Scientist: The binder covers a helical surface of its target, the NIF system FeS cluster assembly NifU C-terminal domain-containing protein.

The target sequence is: MTSEELKEKVLNALDEIRPFLQSDGGDISLLSIEDDKLVKVQLQGACVGCSVNQMTLKSGVEMTIKKHAPQIEKVINIEA

The starting antibody Fv is: VH: QITLKESGPTLVKPTQTLTLTCTFSGFSDSTYGIHVSWIRQPPGKALEWLASIYSSGVKEYNPSLKSRLTVTKDTSKNQVVLTMTNMDPVDTATYYCARGDFLALDYWGQGTLVTVSS VL: DIQMTQSPSSLSTSVGDRVTITCRASQDINRFFAWYQQKPGKAPKLLIYDATSLQSGVASRFSGSGSGTDFTFTISSLQPEDVATYFCQQNFRFPETFGQGTKLEIK

What does that surface offer?

Colleague: One helix presents a largely charged and polar face, including E8, K9, N12, D15, E16 and R18. Another helical stretch contributes M63, T64, K67 and H68. Target residues go unprefixed, while H: and L: mark the binder's heavy and light chains, each numbered sequentially rather than by an antibody scheme. None of these binders has been made or assayed, so structures and outcomes alike are predictions.

Scientist: Does the antibody bind the target better with L:E96W?

Colleague: No, it is predicted to bind far worse. L:E96, in CDR-L3, forms a salt bridge with K67. Tryptophan removes the negative charge and adds a bulky ring, either of which could be costly. The variant cannot be placed reliably on the target, so its own contacts are unknown.

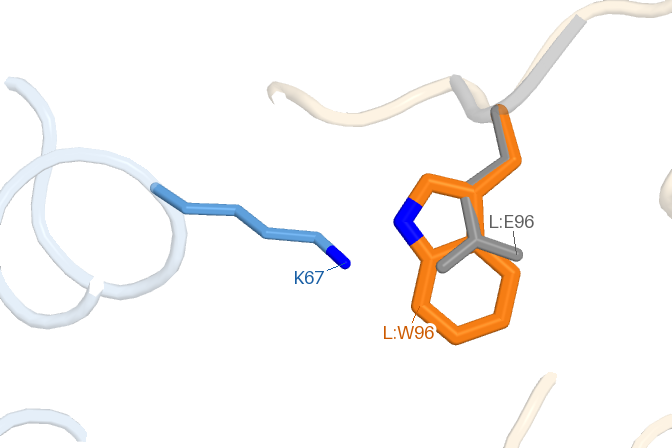
L:E96W is laid onto the earlier design's pose beside K67, with the old side chain gray, the new one orange and the target's residues blue. Dashes in these pictures mark polar contacts in a single prediction; only those that persist from model to model count as bonds in the text.

Scientist: What is the net effect of L:F94D?

Colleague: A large net loss in predicted binding. L:F94, also in CDR-L3, rests against K67 and H68. Aspartate might seem a natural partner for lysine, but no dependable bound structure emerges. The site probably needs the ring's broad surface, which a short carboxylate cannot supply.

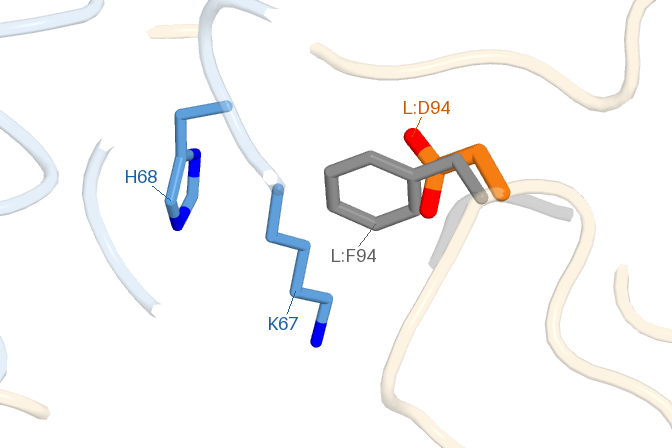
L:F94D is laid onto the earlier design's pose beside target K67 and H68.

Scientist: Should H:Y54Q be avoided?

Colleague: Yes, modelled binding drops sharply. H:Y54, in CDR-H2, lies against N12, E16 and H68, spanning both helical stretches. With glutamine, the binding arrangement is uncertain. A flexible amide presumably fills that space less well than a rigid ring.

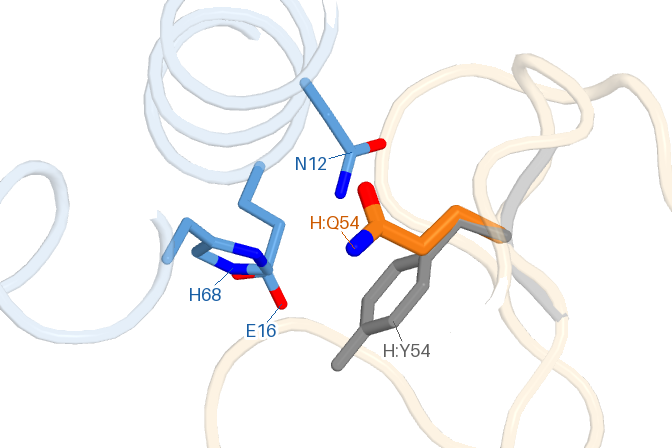
H:Y54Q is laid onto the earlier design's pose beside target N12, E16 and H68.

Scientist: Is binding worse or better with H:Y32Q?

Colleague: Far better in the predictions, and this variant becomes the current lead. The CDR-H1 tyrosine sits against D15, R18 and P19. Glutamine keeps those contacts and adds a hydrogen bond to D15, although the backbone hydrogen bond between H:G33 and D15 is lost. A slimmer side chain that both donates and accepts hydrogen bonds seems to suit this charged patch.

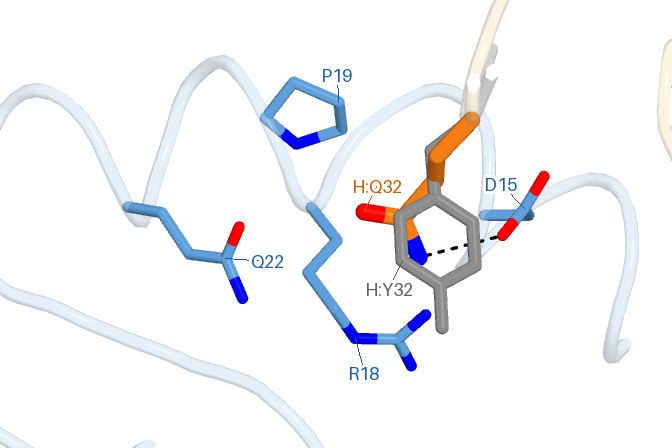
H:Y32Q is shown with target D15, R18, P19 and Q22.

Scientist: With that carried forward, does H:Y54S leave binding intact?

Colleague: No, it severely impairs predicted binding. Serine hydrogen-bonds to N12 but gives up the ring's packing against N12, E16 and H68, and H:F102 in CDR-H3 loses contact with T64. New contacts with K9, from H:E60 and the backbone of H:K59, apparently cannot compensate.

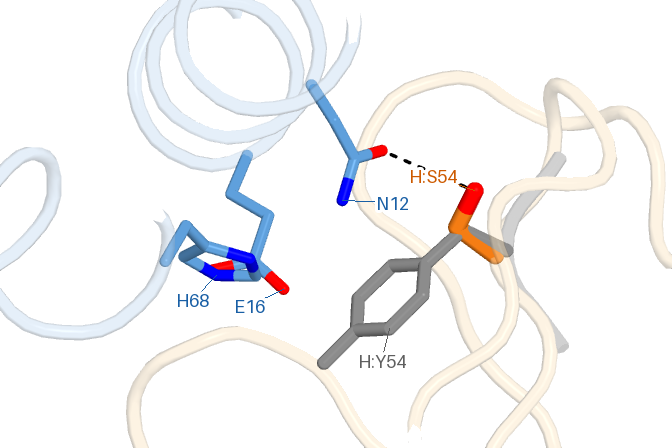
H:Y54S is shown with target N12, E16 and H68.

Scientist: If H:Y54D were built, would it beat the current lead?

Colleague: Probably not; it is expected to fall far short. No trustworthy complex emerges to show what replaces the tyrosine's contacts. Aspartate lacks the ring and would bring a negative charge near E16, so repulsion may compound the lost packing.

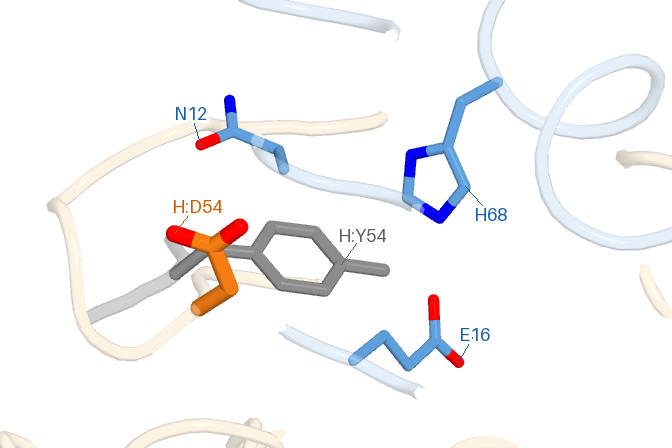
H:Y54D is shown with target N12, E16 and H68.

Scientist: Does the antibody bind better with H:V58R?

Colleague: No, computed binding is much worse. H:V58, in CDR-H2, nestles against N12, while the arginine variant has no well-defined position on the target. A long, positive side chain may crowd this spot or repel nearby K9.

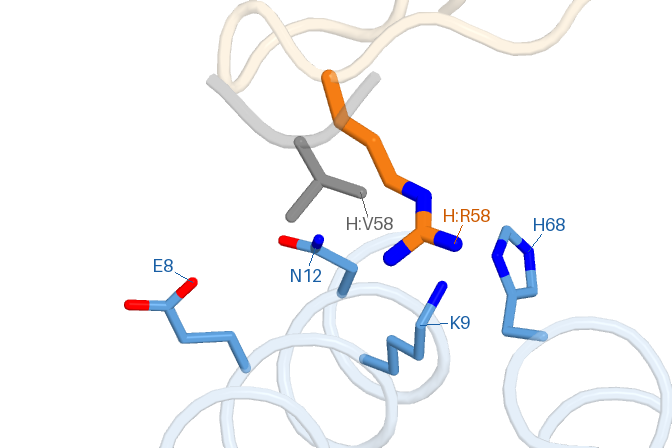
H:V58R is shown with target E8, K9, N12 and H68.

Scientist: What is the net effect of altering the current lead with H:S56Y/H:V58P?

Colleague: A large predicted loss. In CDR-H2, H:S56 hydrogen-bonds to N12, whereas tyrosine leans on D15. Proline keeps valine's contact with N12. Elsewhere, H:Q32 loses its packing with R18, H:Y54 with N12, and H:F102 with T64. Either tyrosine's bulk or proline's backbone constraint could disturb the fit, and this trial cannot separate them.

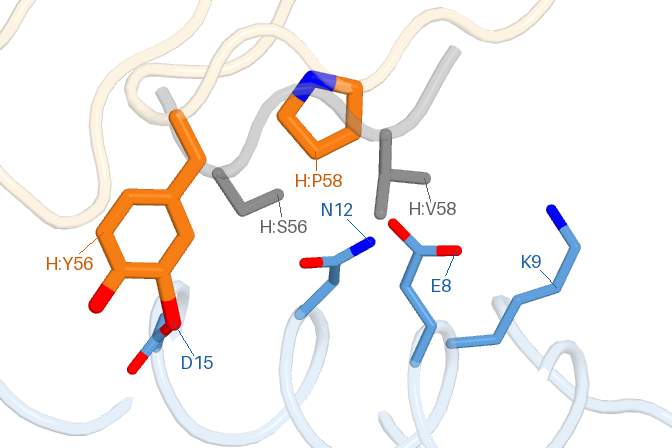
H:S56Y/H:V58P is shown with target E8, K9, N12 and D15.

Scientist: Should L:N30S/L:F92V be avoided?

Colleague: Not necessarily; it is predicted to be about neutral, and the current lead stays. Both positions, in CDR-L1 and CDR-L3 respectively, touch M63 before and after. H:E60 also gains packing against K9, and L:E96 against K67. The flexible methionine seems to accommodate smaller neighbours.

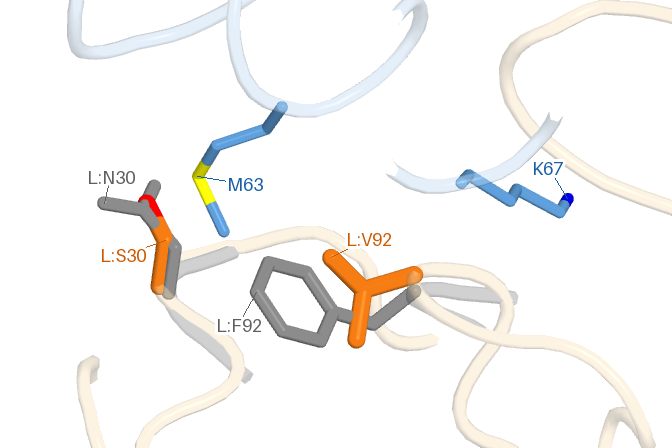
L:N30S/L:F92V is shown with target M63 and K67.

Scientist: Is binding worse or better with H:Y54T?

Colleague: Far worse, as modelled. Threonine touches N12 and hydrogen-bonds to it, but misses the tyrosine's other partners, E16 and H68. H:F102 also loses T64. As with serine, a local hydrogen bond seems a poor exchange for a ring that reaches across the site.

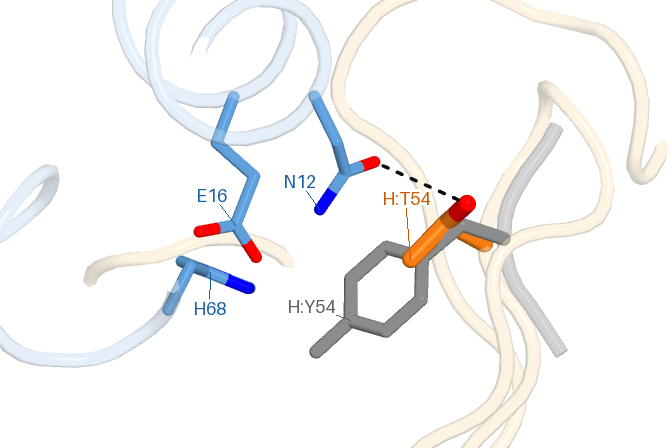
H:Y54T is shown with target N12, E16 and H68.

Scientist: Does H:Q32F leave binding intact?

Colleague: No, predicted binding suffers greatly. Glutamine fits against D15, R18 and P19 and hydrogen-bonds to D15. Phenylalanine's ring cannot make that bond, and the variant's placement is unreliable. Since tyrosine also trails glutamine, this position appears to prefer a polar amide to an aromatic ring.

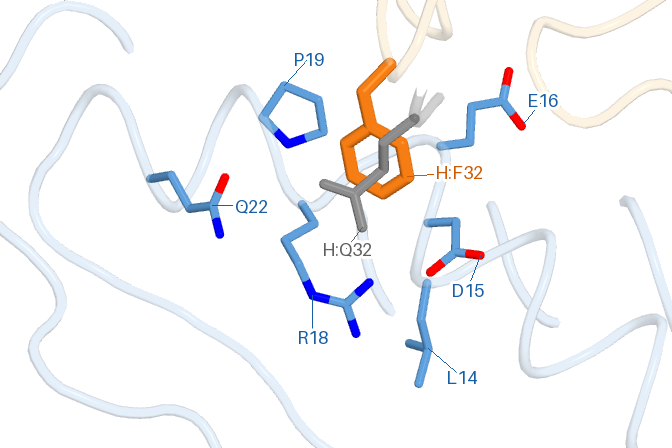
H:Q32F is shown with target residues including D15, R18 and P19.

Scientist: Assuming H:S56R/L:N91H were built, would it beat the current lead?

Colleague: Most likely, yes. Predicted binding improves, and both changes join H:Y32Q in the current lead. Arginine trades serine's hydrogen bond to N12 for salt bridges with E8 and D15, while lying along L11 and N12. In CDR-L3, histidine keeps asparagine's backbone hydrogen bond to K67. Meanwhile, the H:Q32 hydrogen bond moves from D15 to R18. Arginine's reach to both acids is a plausible explanation, but neither change appears alone, so the credit belongs to the pair.

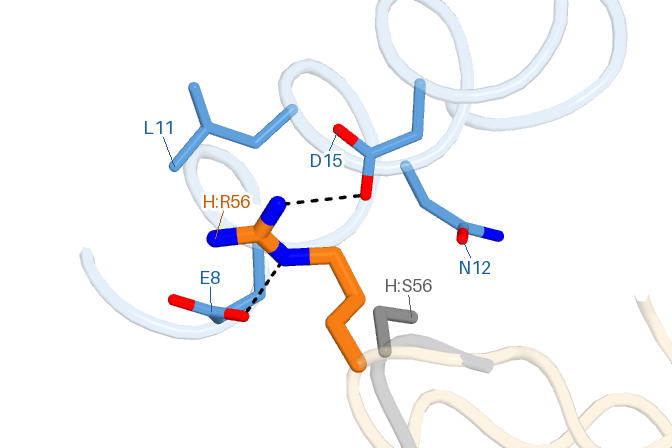
H:S56R is shown with target E8, L11, N12 and D15.

Scientist: Does the antibody bind better with H:Y54P/L:R93N?

Colleague: No, it is computed to bind far worse. Of the tyrosine's partners, proline retains only N12. H:V58 shifts its contact from N12 to K9, and H:R56 gains packing against D15. Position L:93, in CDR-L3, only grazes K67 with either side chain. The earlier single changes make the missing tyrosine the likelier cause, though L:R93N may contribute.

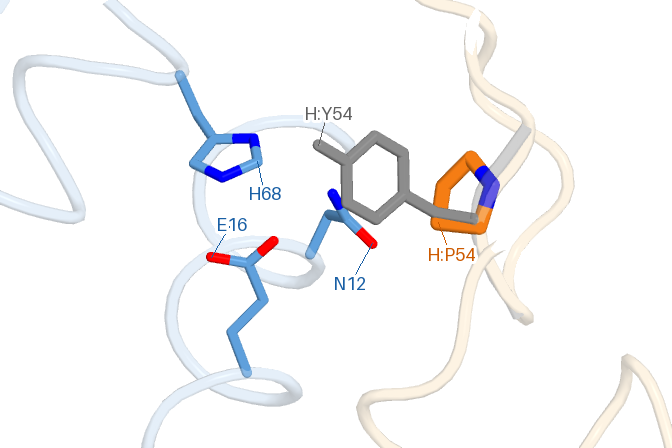
H:Y54P is shown with target N12, E16 and H68.

Scientist: What is the net effect of H:R56Y/L:N30L?

Colleague: A large loss in expected binding. Tyrosine rests on D15, without arginine's salt bridges or its contacts with L11 and N12, and H:Q32 loses its hydrogen bond to R18. Where L:N30 sits against M63, leucine only brushes S59 and M63. Losing the charge pairing probably matters, but the two changes are not separated.

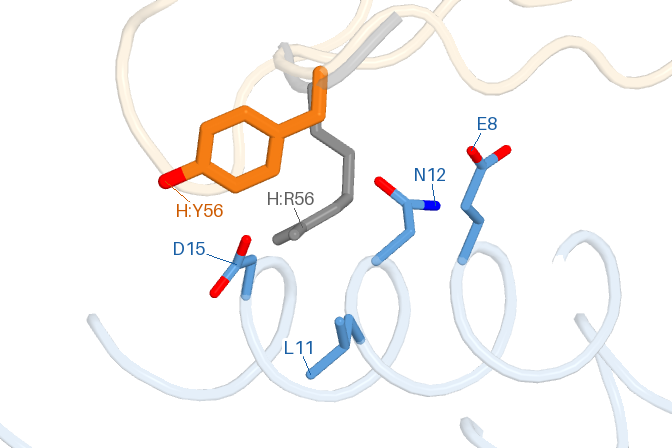
H:R56Y is shown with target E8, L11, N12 and D15.

Scientist: Should H:E60R/L:F32M be avoided?

Colleague: Yes, predicted binding falls steeply. H:E60, in CDR-H2, forms a salt bridge with K9. Arginine touches K9 and H68 and hydrogen-bonds to the H68 backbone, but puts a positive charge beside the lysine's. The binder shifts, and H:Q32 loses P19 while H:F102 loses T64. In CDR-L1, methionine keeps phenylalanine's contact with M63. Charge reversal is therefore the more plausible cause, though it is not isolated.

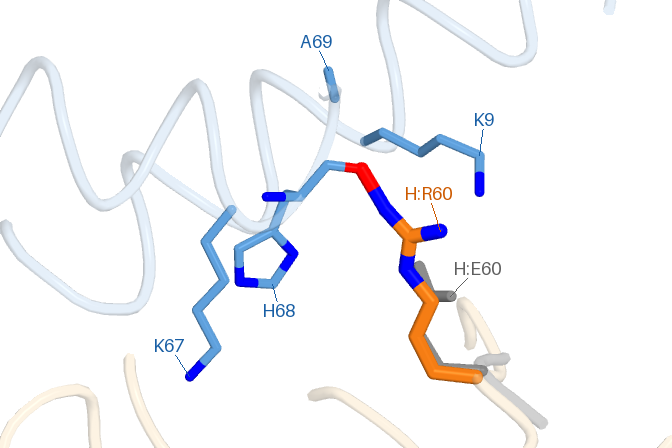
H:E60R is shown with target K9, K67, H68 and A69.

Scientist: Is binding worse or better with L:F32R/L:F92V?

Colleague: Neither; it is essentially unchanged in the predictions, so the current lead stays. Both phenylalanines contact M63, and so do their replacements. Arginine's hydrocarbon stem and valine's small branch may offer enough surface there without an aromatic ring.

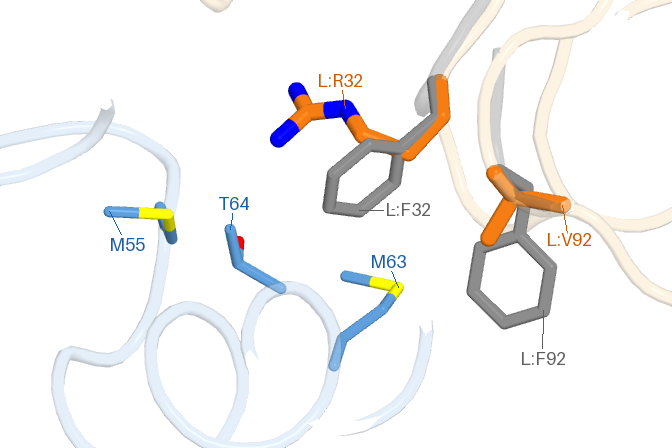
L:F32R/L:F92V is shown with target M55, M63 and T64.

Scientist: Which design ranks best overall?

Colleague: The one carrying H:Y32Q/H:S56R/L:N91H. It is predicted to bind far better than the start, and its interface is modelled with confidence.

Its sequence is: VH: QITLKESGPTLVKPTQTLTLTCTFSGFSDSTQGIHVSWIRQPPGKALEWLASIYSRGVKEYNPSLKSRLTVTKDTSKNQVVLTMTNMDPVDTATYYCARGDFLALDYWGQGTLVTVSS VL: DIQMTQSPSSLSTSVGDRVTITCRASQDINRFFAWYQQKPGKAPKLLIYDATSLQSGVASRFSGSGSGTDFTFTISSLQPEDVATYFCQQHFRFPETFGQGTKLEIK

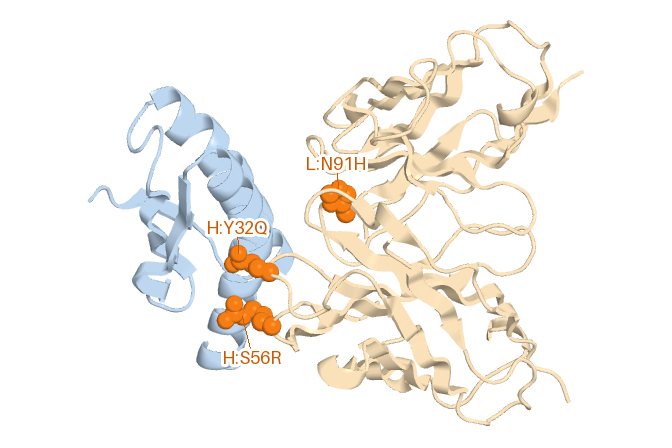
The whole final complex shows the target in pale blue and the binder in pale orange, with side chains that differ from the start as orange spheres.

Scientist: So what does this target want from a binder?

Colleague: The predictions favor complementary charges around aromatic packing. Keep the acids H:E60 opposite K9 and L:E96 opposite K67. They also favor a long, positive side chain at H:56 reaching E8 and D15, though that gain comes paired with L:N91H. At H:32, they prefer a hydrogen-bonding glutamine against D15, R18 and P19.

The rings to preserve are H:Y54, across N12, E16 and H68, and L:F94, against K67 and H68. A compact valine suits H:58. In the best design, H:F102 and H:L103 also cover F20, although no trial varies them. Around M63 there is more freedom, with L:30, L:32 and L:92 accepting some paired replacements at about the same predicted binding.

The predictions argue against small or non-aromatic polar replacements for H:Y54, aspartate at L:94, tryptophan at L:96, aromatics at H:32 and arginine at H:58. With less certainty, because the evidence comes from paired changes, they also disfavor tyrosine at H:56, proline at H:54 or H:58, and a positive charge at H:60 facing K9.